Designing a minibinder against BcsD from Morganellaceae

The chemical problem at this site on the cellulose biosynthesis protein BcsD is to cover an uneven surface of aromatic and aliphatic side chains while accommodating the charged residues around it. The candidate is a helical minibinder of 94 residues. All structures and outcomes here come from computer prediction, and real binding may differ.

Target sequence: MTQAENKLRDIGKDIAQRYPLPDSENIQSLESHINQVLTLFKWGFVTISPAMSELLLVHCAWPHFSANEEEANWRAASASVLEGLYEGWLTHQGGNDKMHVHRQATDAKDAFIFRYANSSSDK

Starting binder sequence: SSEKIKELAREFYKKIKKEFKEKFPDIDEDQLEGAFLLLEFMLVAMEVLGGDWSDEKIDKFVDSMADIYFPEHKEEVKEKLKEFLKKVKEEKNQ

A model of the two together, with the target as the first chain:
């Protein structure tokens, strides 16, 4: 939504463009290809699950660098970069321009939750 | 000024990539890139979200980065990262 979030999403999309995934035949292959890149960068790992016309992405073990009072800023910025990263990868795999990655609120501090879905499907 | 911070981070990476590959041949180039992508992203995030650049936060970030990506060369890397981050802090405060 904000200019700051858009700049961070653009960083994620640029990374996805520089590190494209091989063509993936199914969700298990997609998850494996993504995790190969995440492991190389030590950025944790992802679990991908289908849900109706959406994908649910749970990203665990993202690096933690902040002091306690900066944890919310680091988490918010990280979520924006990851939104761009996953959207860039998924669009390249054949997603259409109406499908987007958005963070989902969660109480878990050690994981991020994202949904890959049509942004106009809020009804 | 996020574009200035990106320029500083990328120039630092070019310099350090050459130096680290020569001094630390055990470092994987992809892991080095992963570390610097996080550094660039963190610096941009702090600039656009108005994060505090206290010496304590710089020290904690440098310690964590070195522990994760350069555990066998921790002290050399920490010195280089602190020098760079202080330069970026000075650029932000002008």
């Amino acid at each position: 939504m904000t200019q700051a979030e858009n700049k961070l999403r653009d960083i994620g999309k640029d990374i996805a463009q520089r590190y494209p995934l091989p063509d993936s035949e199914n969700i298990q292959s997609l998850e494996s290809h993504i995790n190969q890149v995440l492991t190389l960068f030590k950025w944790g790992f992802v679990t991908i699950s289908p849900a109706m016309s959406e994908l649910l992405l749970v990203h665990c073990a993202w690096p933690h660098f902040s002091a306690n009072e900066e944890e919310a800023n680091w988490r918010a910025a990280s979520a924006s970069v990851l939104e761009g990263l996953y959207e860039g990868w998924l669009t390249h795999q054949g997603g259409n321009d109406k499908m987007h990655v958005h963070r989902q609120a969660t109480d878990a501090k050690d994981a991020f939750i994202f949904r890959y879905a049509n942004s106009s499907s809020d009804k | 000024s996020s574009e200035k911070i990106k320029e500083l981070a990328r120039e630092f990476y070019k310099k350090i990539k050459k130096e680290f590959k020569e001094k630390f041949p055990d470092i994987d180039e992809d892991q080095l890139e992963g570390a610097f992508l996080l550094l660039e992203f963190m610096l941009v995030a702090m600039e656009v979200l108005g994060g505090d650049w206290s010496d304590e936060k710089i020290d904690k970030f440098v310690d964590s980065m070195a522990d994760i990506y350069f555990p066998e060369h921790k002290e050399e890397v920490k010195e280089k990262l602190k020098e760079f981050l202080k330069k970026v802090k000075e650029e932000k405060n002008q």

The binder's second helix supplies most of the interface. Its L37 lies against target I15, F41 and W43, its L38 against target W43, W62, P63 and F65, and its own F41 against a mostly helical patch around target W74. The third helix covers the target's loop residue F65. Each variant is compared with the baseline, the best design up to that point, and edits always refer to the binder.

K57V is predicted to be harmless, with no evident benefit. The lysine, on the third helix, rests against target E69 and E70 and forms a salt bridge with E70. Valine still touches E70 but has no charge, so the ion pair appears dispensable, as those exposed to water often are. The baseline stays.

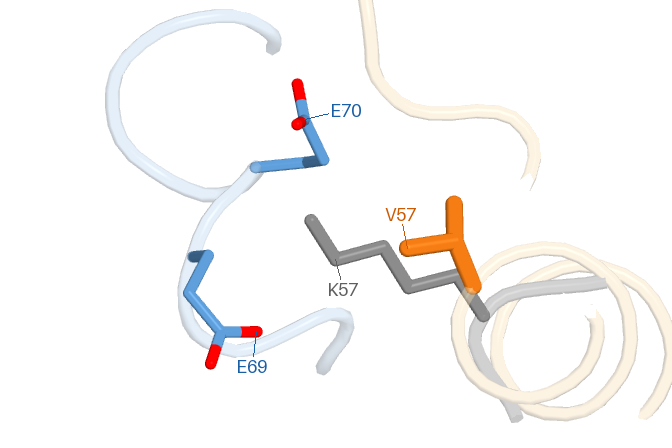
K57V beside target E69 and E70, with the old side chain in gray, the new one in orange and target residues in blue. These views use one predicted model apiece and draw its polar contacts as dashes; the description keeps to bonds found in a majority of the models.

M42E+D52P makes little predicted difference and is not adopted. Glutamate lies against target W74 as the second-helix methionine does, perhaps using the nonpolar part of its side chain. In the following loop, proline gives up the aspartate's faint contact with target E70.

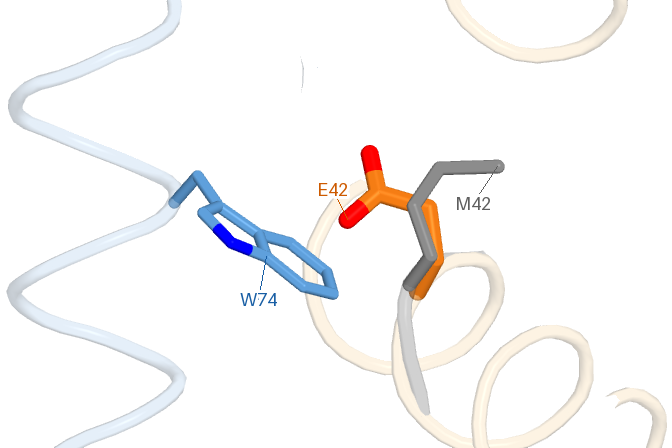
M42E next to target W74.

For L37Y, the predicted effect is negative. Tyrosine keeps leucine's contacts with target I15 and W43 and reaches target R18, making a hydrogen bond, but it loses target F41. The new polar bond apparently does not make up for a poorer fit among the hydrophobic residues, and leucine stays.

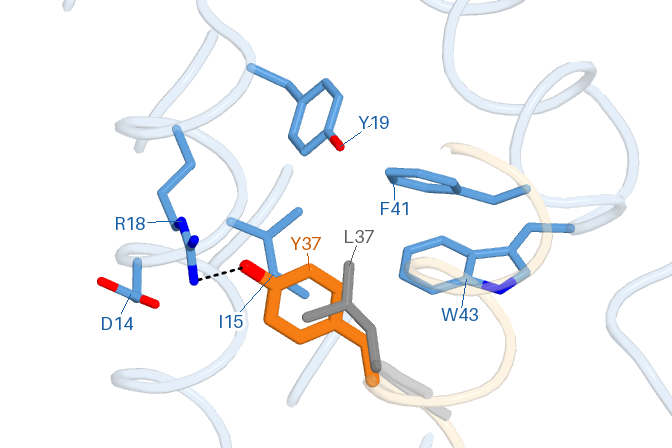
L37Y among target D14, I15, R18, Y19, F41 and W43.

L38I+F61M is predicted to improve binding and becomes the baseline. Isoleucine meets the same target residues as leucine: W43, W62, P63 and F65. On the third helix, methionine lacks the phenylalanine's contact with target F65, which binder M42 now touches. A better fit around this loop is plausible, but the contacts do not reveal which edit is responsible.

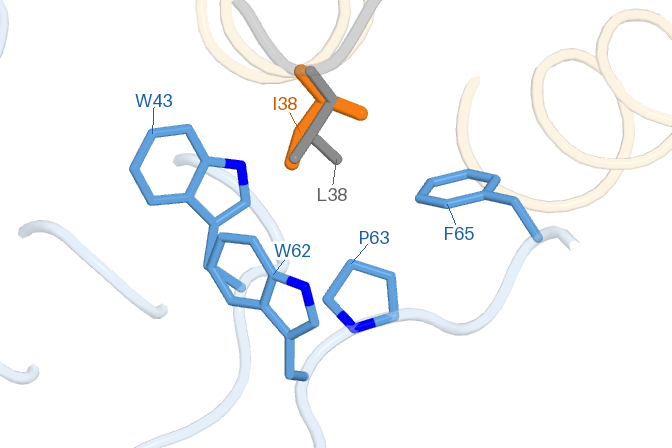
L38I against target W43, W62, P63 and F65.

L37F+V48T produces a large predicted loss and is dropped. Phenylalanine touches target F41 but no longer I15 or W43, while threonine keeps valine's contact with target A4. Binder F41 picks up target W43, but the backbone hydrogen bond from binder G34 to that tryptophan disappears, along with the salt bridge from binder R10 to target D14 and binder E33's contact with target F41. The rigid ring may unseat the helix, although the more polar threonine could share the blame.

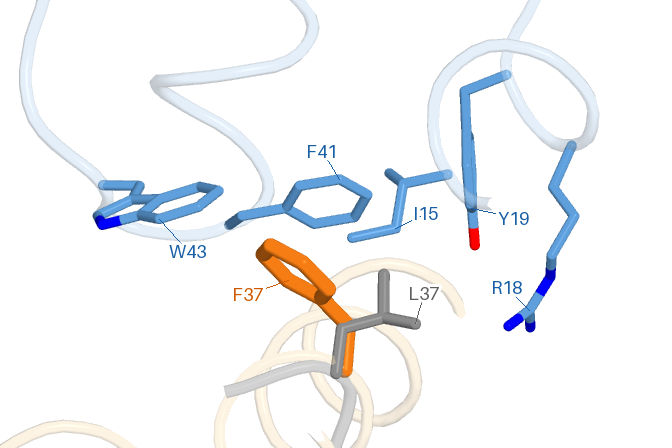
L37F with target I15, R18, Y19, F41 and W43.

The calculation disfavors E33W. This second-helix glutamate forms a salt bridge with target R18 and a hydrogen bond with target Y19. Tryptophan lies against both, and against target F41, but makes neither polar interaction. Binder Q31 also stops packing against target K42, and binder G34 loses its bond to target W43. A smaller hydrogen-bond acceptor seems to suit this spot better, so glutamate remains.

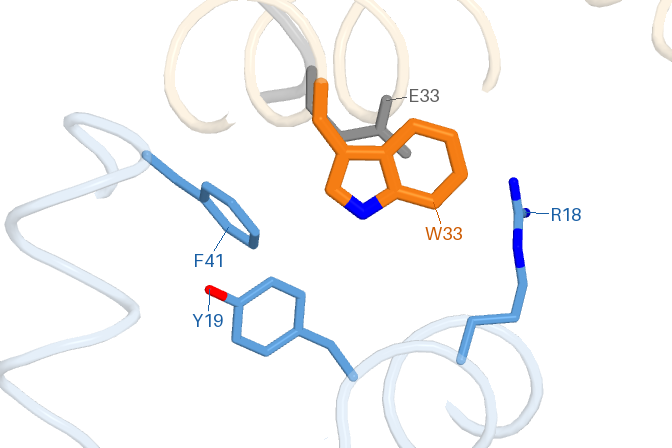
E33W beside target R18, Y19 and F41.

D30N+K57L is predicted to be harmful and is set aside. Asparagine, early in the second helix, rests on target L40 just as aspartate does. Leucine settles against target E70, which the lysine only grazes in this baseline, and binder I68 loses target F65. Uncovering part of that ring could be costly, but neither edit can be singled out.

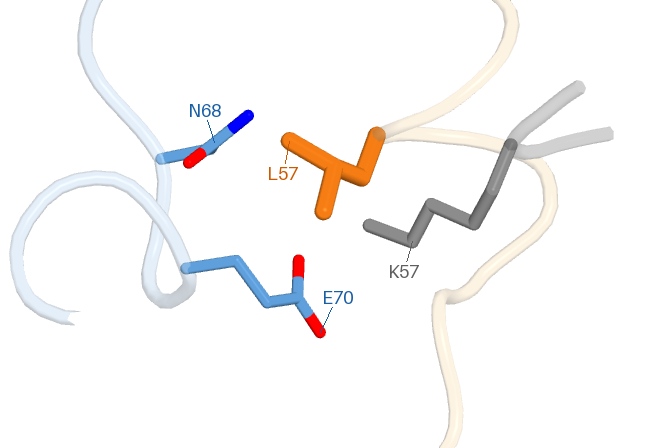
K57L near target N68 and E70.

L37Q+S64Y is predicted to impair binding, and the baseline holds. Glutamine hydrogen-bonds to target R18 and retains W43 but leaves I15 and F41. On the third helix, tyrosine spreads over target P63, H64 and F65, bonding to the backbone of P63 where serine bonds to that of F65. Meanwhile binder I38 and M65 lose target F65, and binder G34 loses its bond to target W43. Either edit could be disturbing the hydrophobic packing.

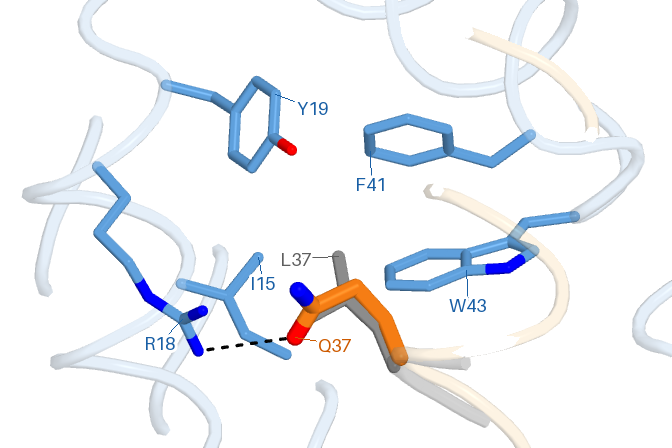
L37Q among target I15, R18, Y19, F41 and W43.

L37M also gives a predicted loss. Methionine keeps all of leucine's partners and adds target Y19, yet the links from binder R10 to target D14, binder E33 to target F41 and binder G34 to target W43 all vanish. Taken with the other replacements here, this suggests that leucine's compact, branched shape matters beyond its hydrophobicity. Leucine is retained.

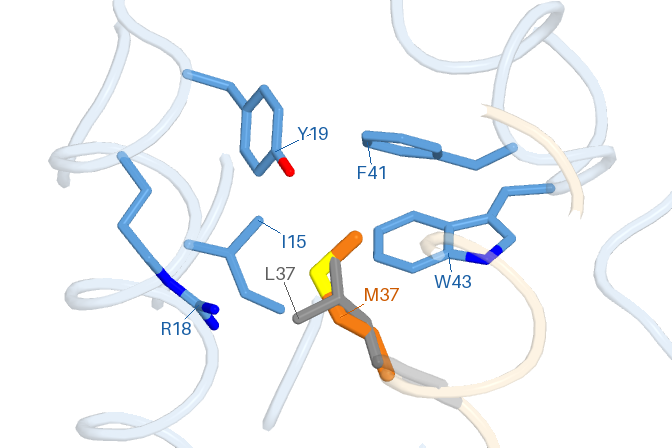
L37M with target I15, R18, Y19, F41 and W43.

With S64E, predicted binding is essentially unchanged. Glutamate stays against target F65 and replaces serine's hydrogen bond to that residue's backbone with bonds to the backbone and side chain of target S66. Binder L49 gains target N73, while binder E33 loses its salt bridge to target R18. These changes may offset one another, and the edit is not kept.

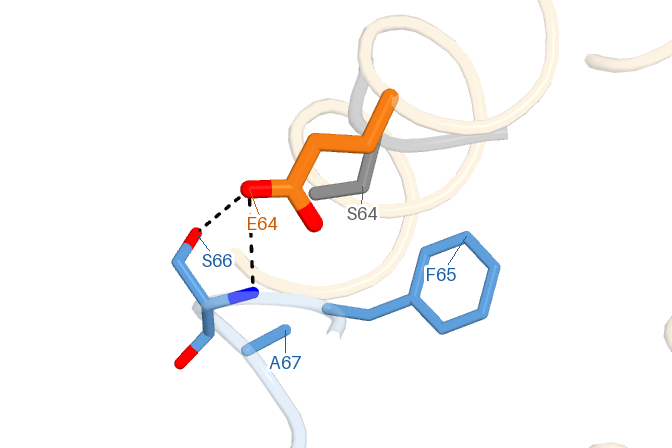
S64E beside target F65, S66 and A67.

F41I brings a large predicted gain and is carried forward. The binder's phenylalanine contacts target W74, A77, S78 and V81. Isoleucine keeps W74 and V81, gives up A77 and S78, and reaches target W62, while binder L49 comes to rest on target N73. The likely explanation is that the ring is too bulky for this patch, and a smaller branched side chain lets the helices sit together more comfortably.

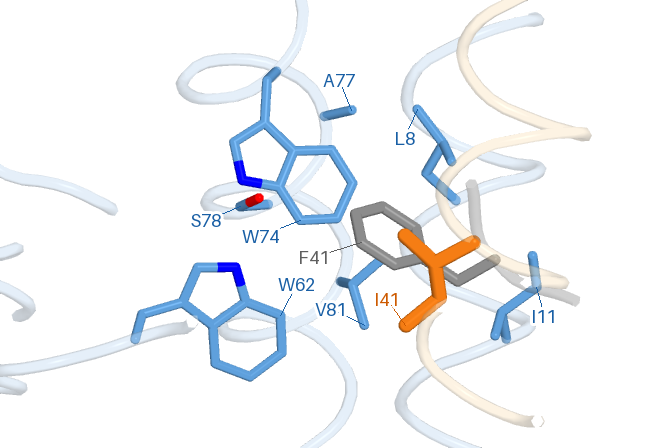
F41I amid target L8, I11, W62, W74, A77, S78 and V81.

D30N on its own is neutral in the calculation, so the baseline is unchanged. Both side chains lie on target L40, which offers no partner for a charge. Binder I41 loses its contact with target W62, at no apparent cost.

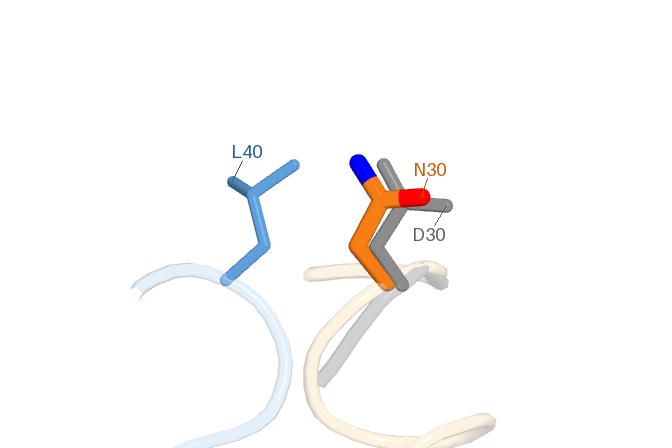
D30N against target L40.

The predicted effect of A45Y+Y69F is negative, and neither edit is kept. The second-helix alanine only brushes target L8 and A77, whereas tyrosine presses against target N73, W74 and A77, and binder L49 loses N73. At binder position 69, phenylalanine keeps target K42 and adds target P63. Crowding near target W74 would fit the result of F41I, though the missing hydroxyl at position 69 may also matter.

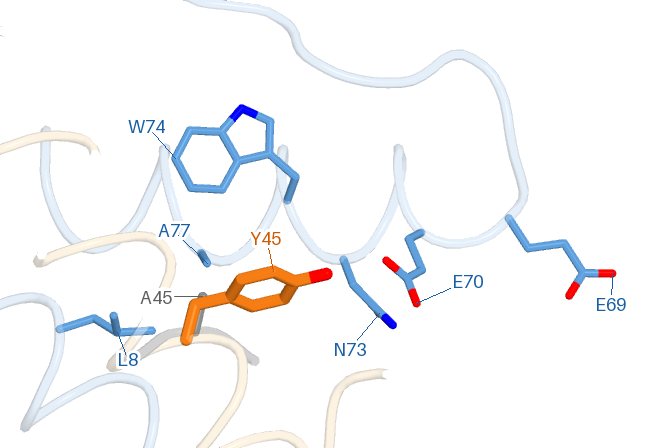
A45Y near target L8, E69, E70, N73, W74 and A77.

K57V+M61F yields neither a predicted gain nor a loss and is not adopted. Valine touches target E70, where the lysine now only skims target N68, and the restored phenylalanine returns to target F65. Backbone hydrogen bonds appear from binder D52 to target E70 and from binder Y69 to target K42. The tolerance for phenylalanine hints that L38I drives the earlier gain, although that edit is not tested alone.

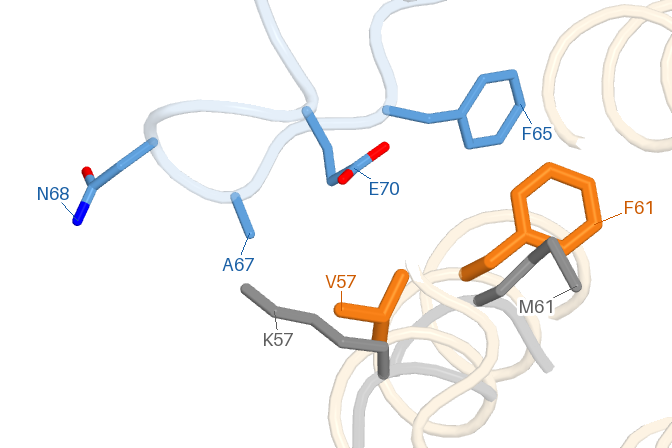
K57V+M61F with target F65, A67, N68 and E70.

D30A+K60D is predicted to be harmless but no improvement, leaving the baseline in place. Even alanine maintains the contact with target L40. Binder position 60, on the third helix, has no lasting contact with the target before or after, which probably explains why its charge can be reversed.

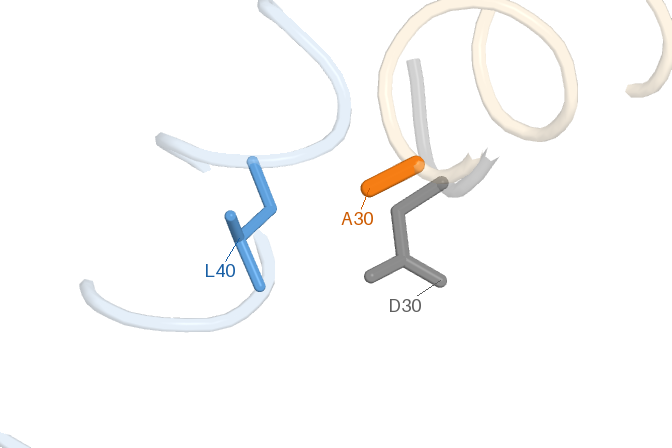
D30A next to target L40.

M46S+M61Q is disfavored by the calculation and discarded. Neither methionine makes a stable contact with the target, nor does the serine, and the glutamine only grazes target E70. The interface contacts do not explain the result. One possibility is that the methionines help hold the binder's second and third helices together, a job polar residues would do less well.

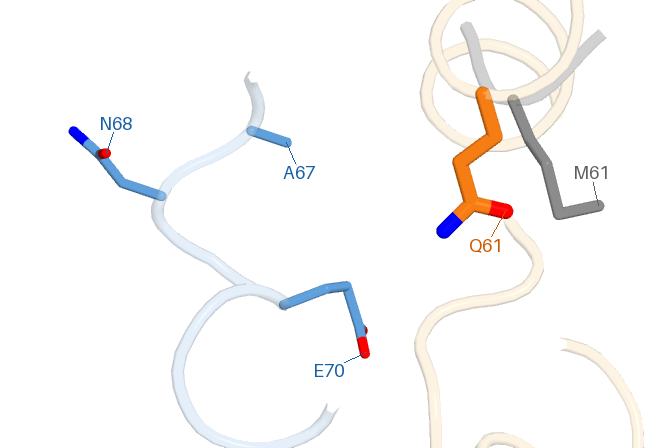
M61Q near target A67, N68 and E70.

K6R+D30N is predicted to be helpful and becomes the baseline. The first-helix lysine has no steady partner at this stage, whereas arginine lies along target I11 and forms a salt bridge with target D14, which binder R10 gives up. Asparagine stays on target L40. Since D30N alone is neutral on the same baseline, arginine is the likely source of the gain, perhaps because it combines nonpolar contact with charge pairing.

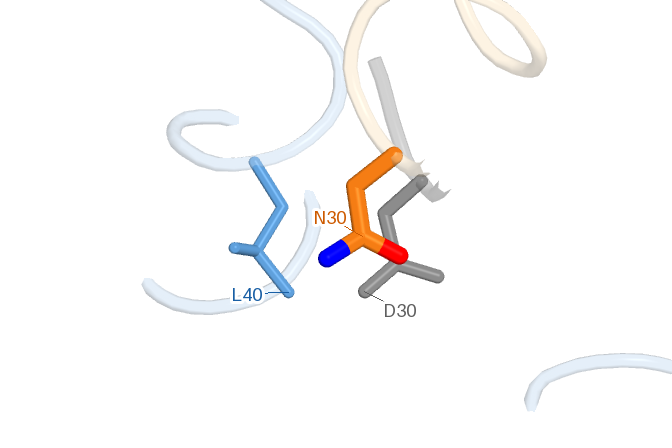
D30N beside target L40.

D52E+S64E leads to a predicted loss and is not carried forward. The loop aspartate has a backbone hydrogen bond with target E70 despite their like charges, but glutamate hardly reaches that residue. At binder position 64, glutamate keeps serine's contacts with target F65 and S66 and adds a bond to the S66 backbone. Binder R10 regains target D14, and binder L49 loses target N73. S64E is neutral on an earlier baseline, which casts suspicion on D52E, though the tolerated D52P argues against a strict need for aspartate.

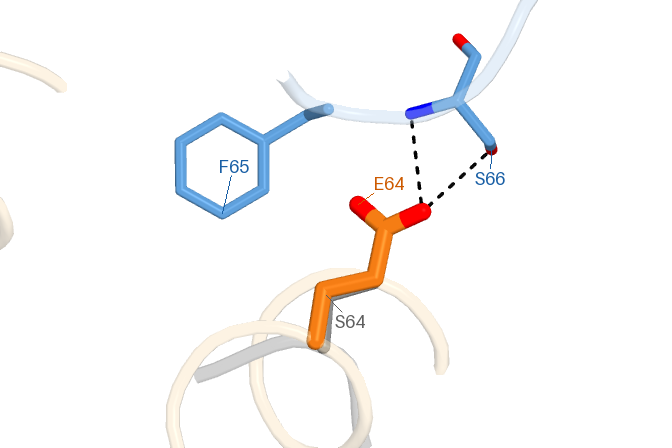
S64E with target F65 and S66.

N30S+I38A is predicted to impair binding, so the baseline stands. Serine preserves the contact with target L40. Isoleucine spans target W43, W62, P63, F65 and W74, but alanine reaches only F65, which binder Y69 now touches too. Given the tolerance seen at binder position 30, the likelier cause is the space left empty among the aromatic rings.

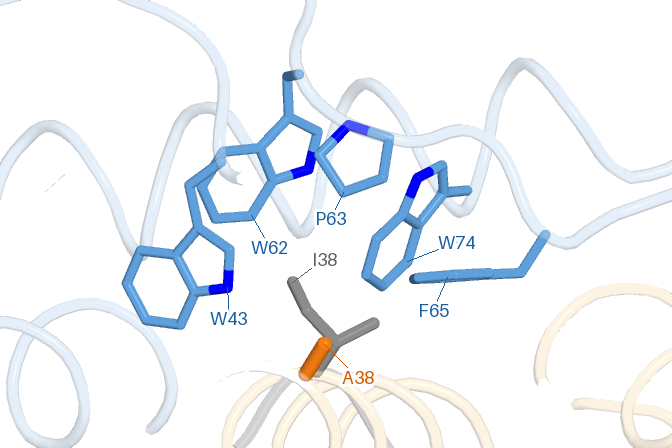
I38A among target W43, W62, P63, F65 and W74.

The best design overall is K6R+D30N+L38I+F41I+F61M. Its predicted gain over the start is large, and its interface is modelled with confidence.

Final binder sequence: SSEKIRELAREFYKKIKKEFKEKFPDIDENQLEGAFLILEIMLVAMEVLGGDWSDEKIDKMVDSMADIYFPEHKEEVKEKLKEFLKKVKEEKNQ

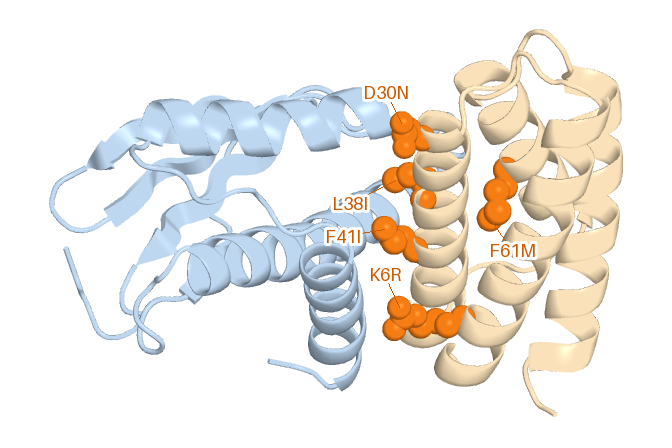
The final complex, with the target in pale blue, the binder in pale orange and side chains that differ from the start as orange spheres.

For this target, the predictions favor a second helix that presents medium-sized, branched hydrophobic side chains. Binder position 37 does best with leucine against target I15, F41 and W43. Position 38 suits isoleucine, which fills the space among target W43, W62, P63, F65 and W74. Position 41 prefers isoleucine to phenylalanine against target W74 and V81, the clearest gain from a single edit. Binder M42, S64, M65 and I68 complete the cover over target F65.

Around this core, the predictions favor arginine at binder position 6, facing target I11 and D14, and glutamate at position 33, bonding to target Y19. They also support leaving room for the backbone bond from binder G34 to target W43. Binder positions 30, 57 and 60 each accept a change without predicted cost in at least one variant.

The calculation argues against aromatic rings at binder positions 33, 37 and 41, and against methionine at 37. With less certainty, because the edits come in pairs, it disfavors glutamine at 37, alanine at 38, a bulky residue at 45, and polar replacements for both methionines at 46 and 61. Several disfavored variants add new contacts, so a side chain's fit with the surrounding interface appears to be a better guide than how much of the target it reaches.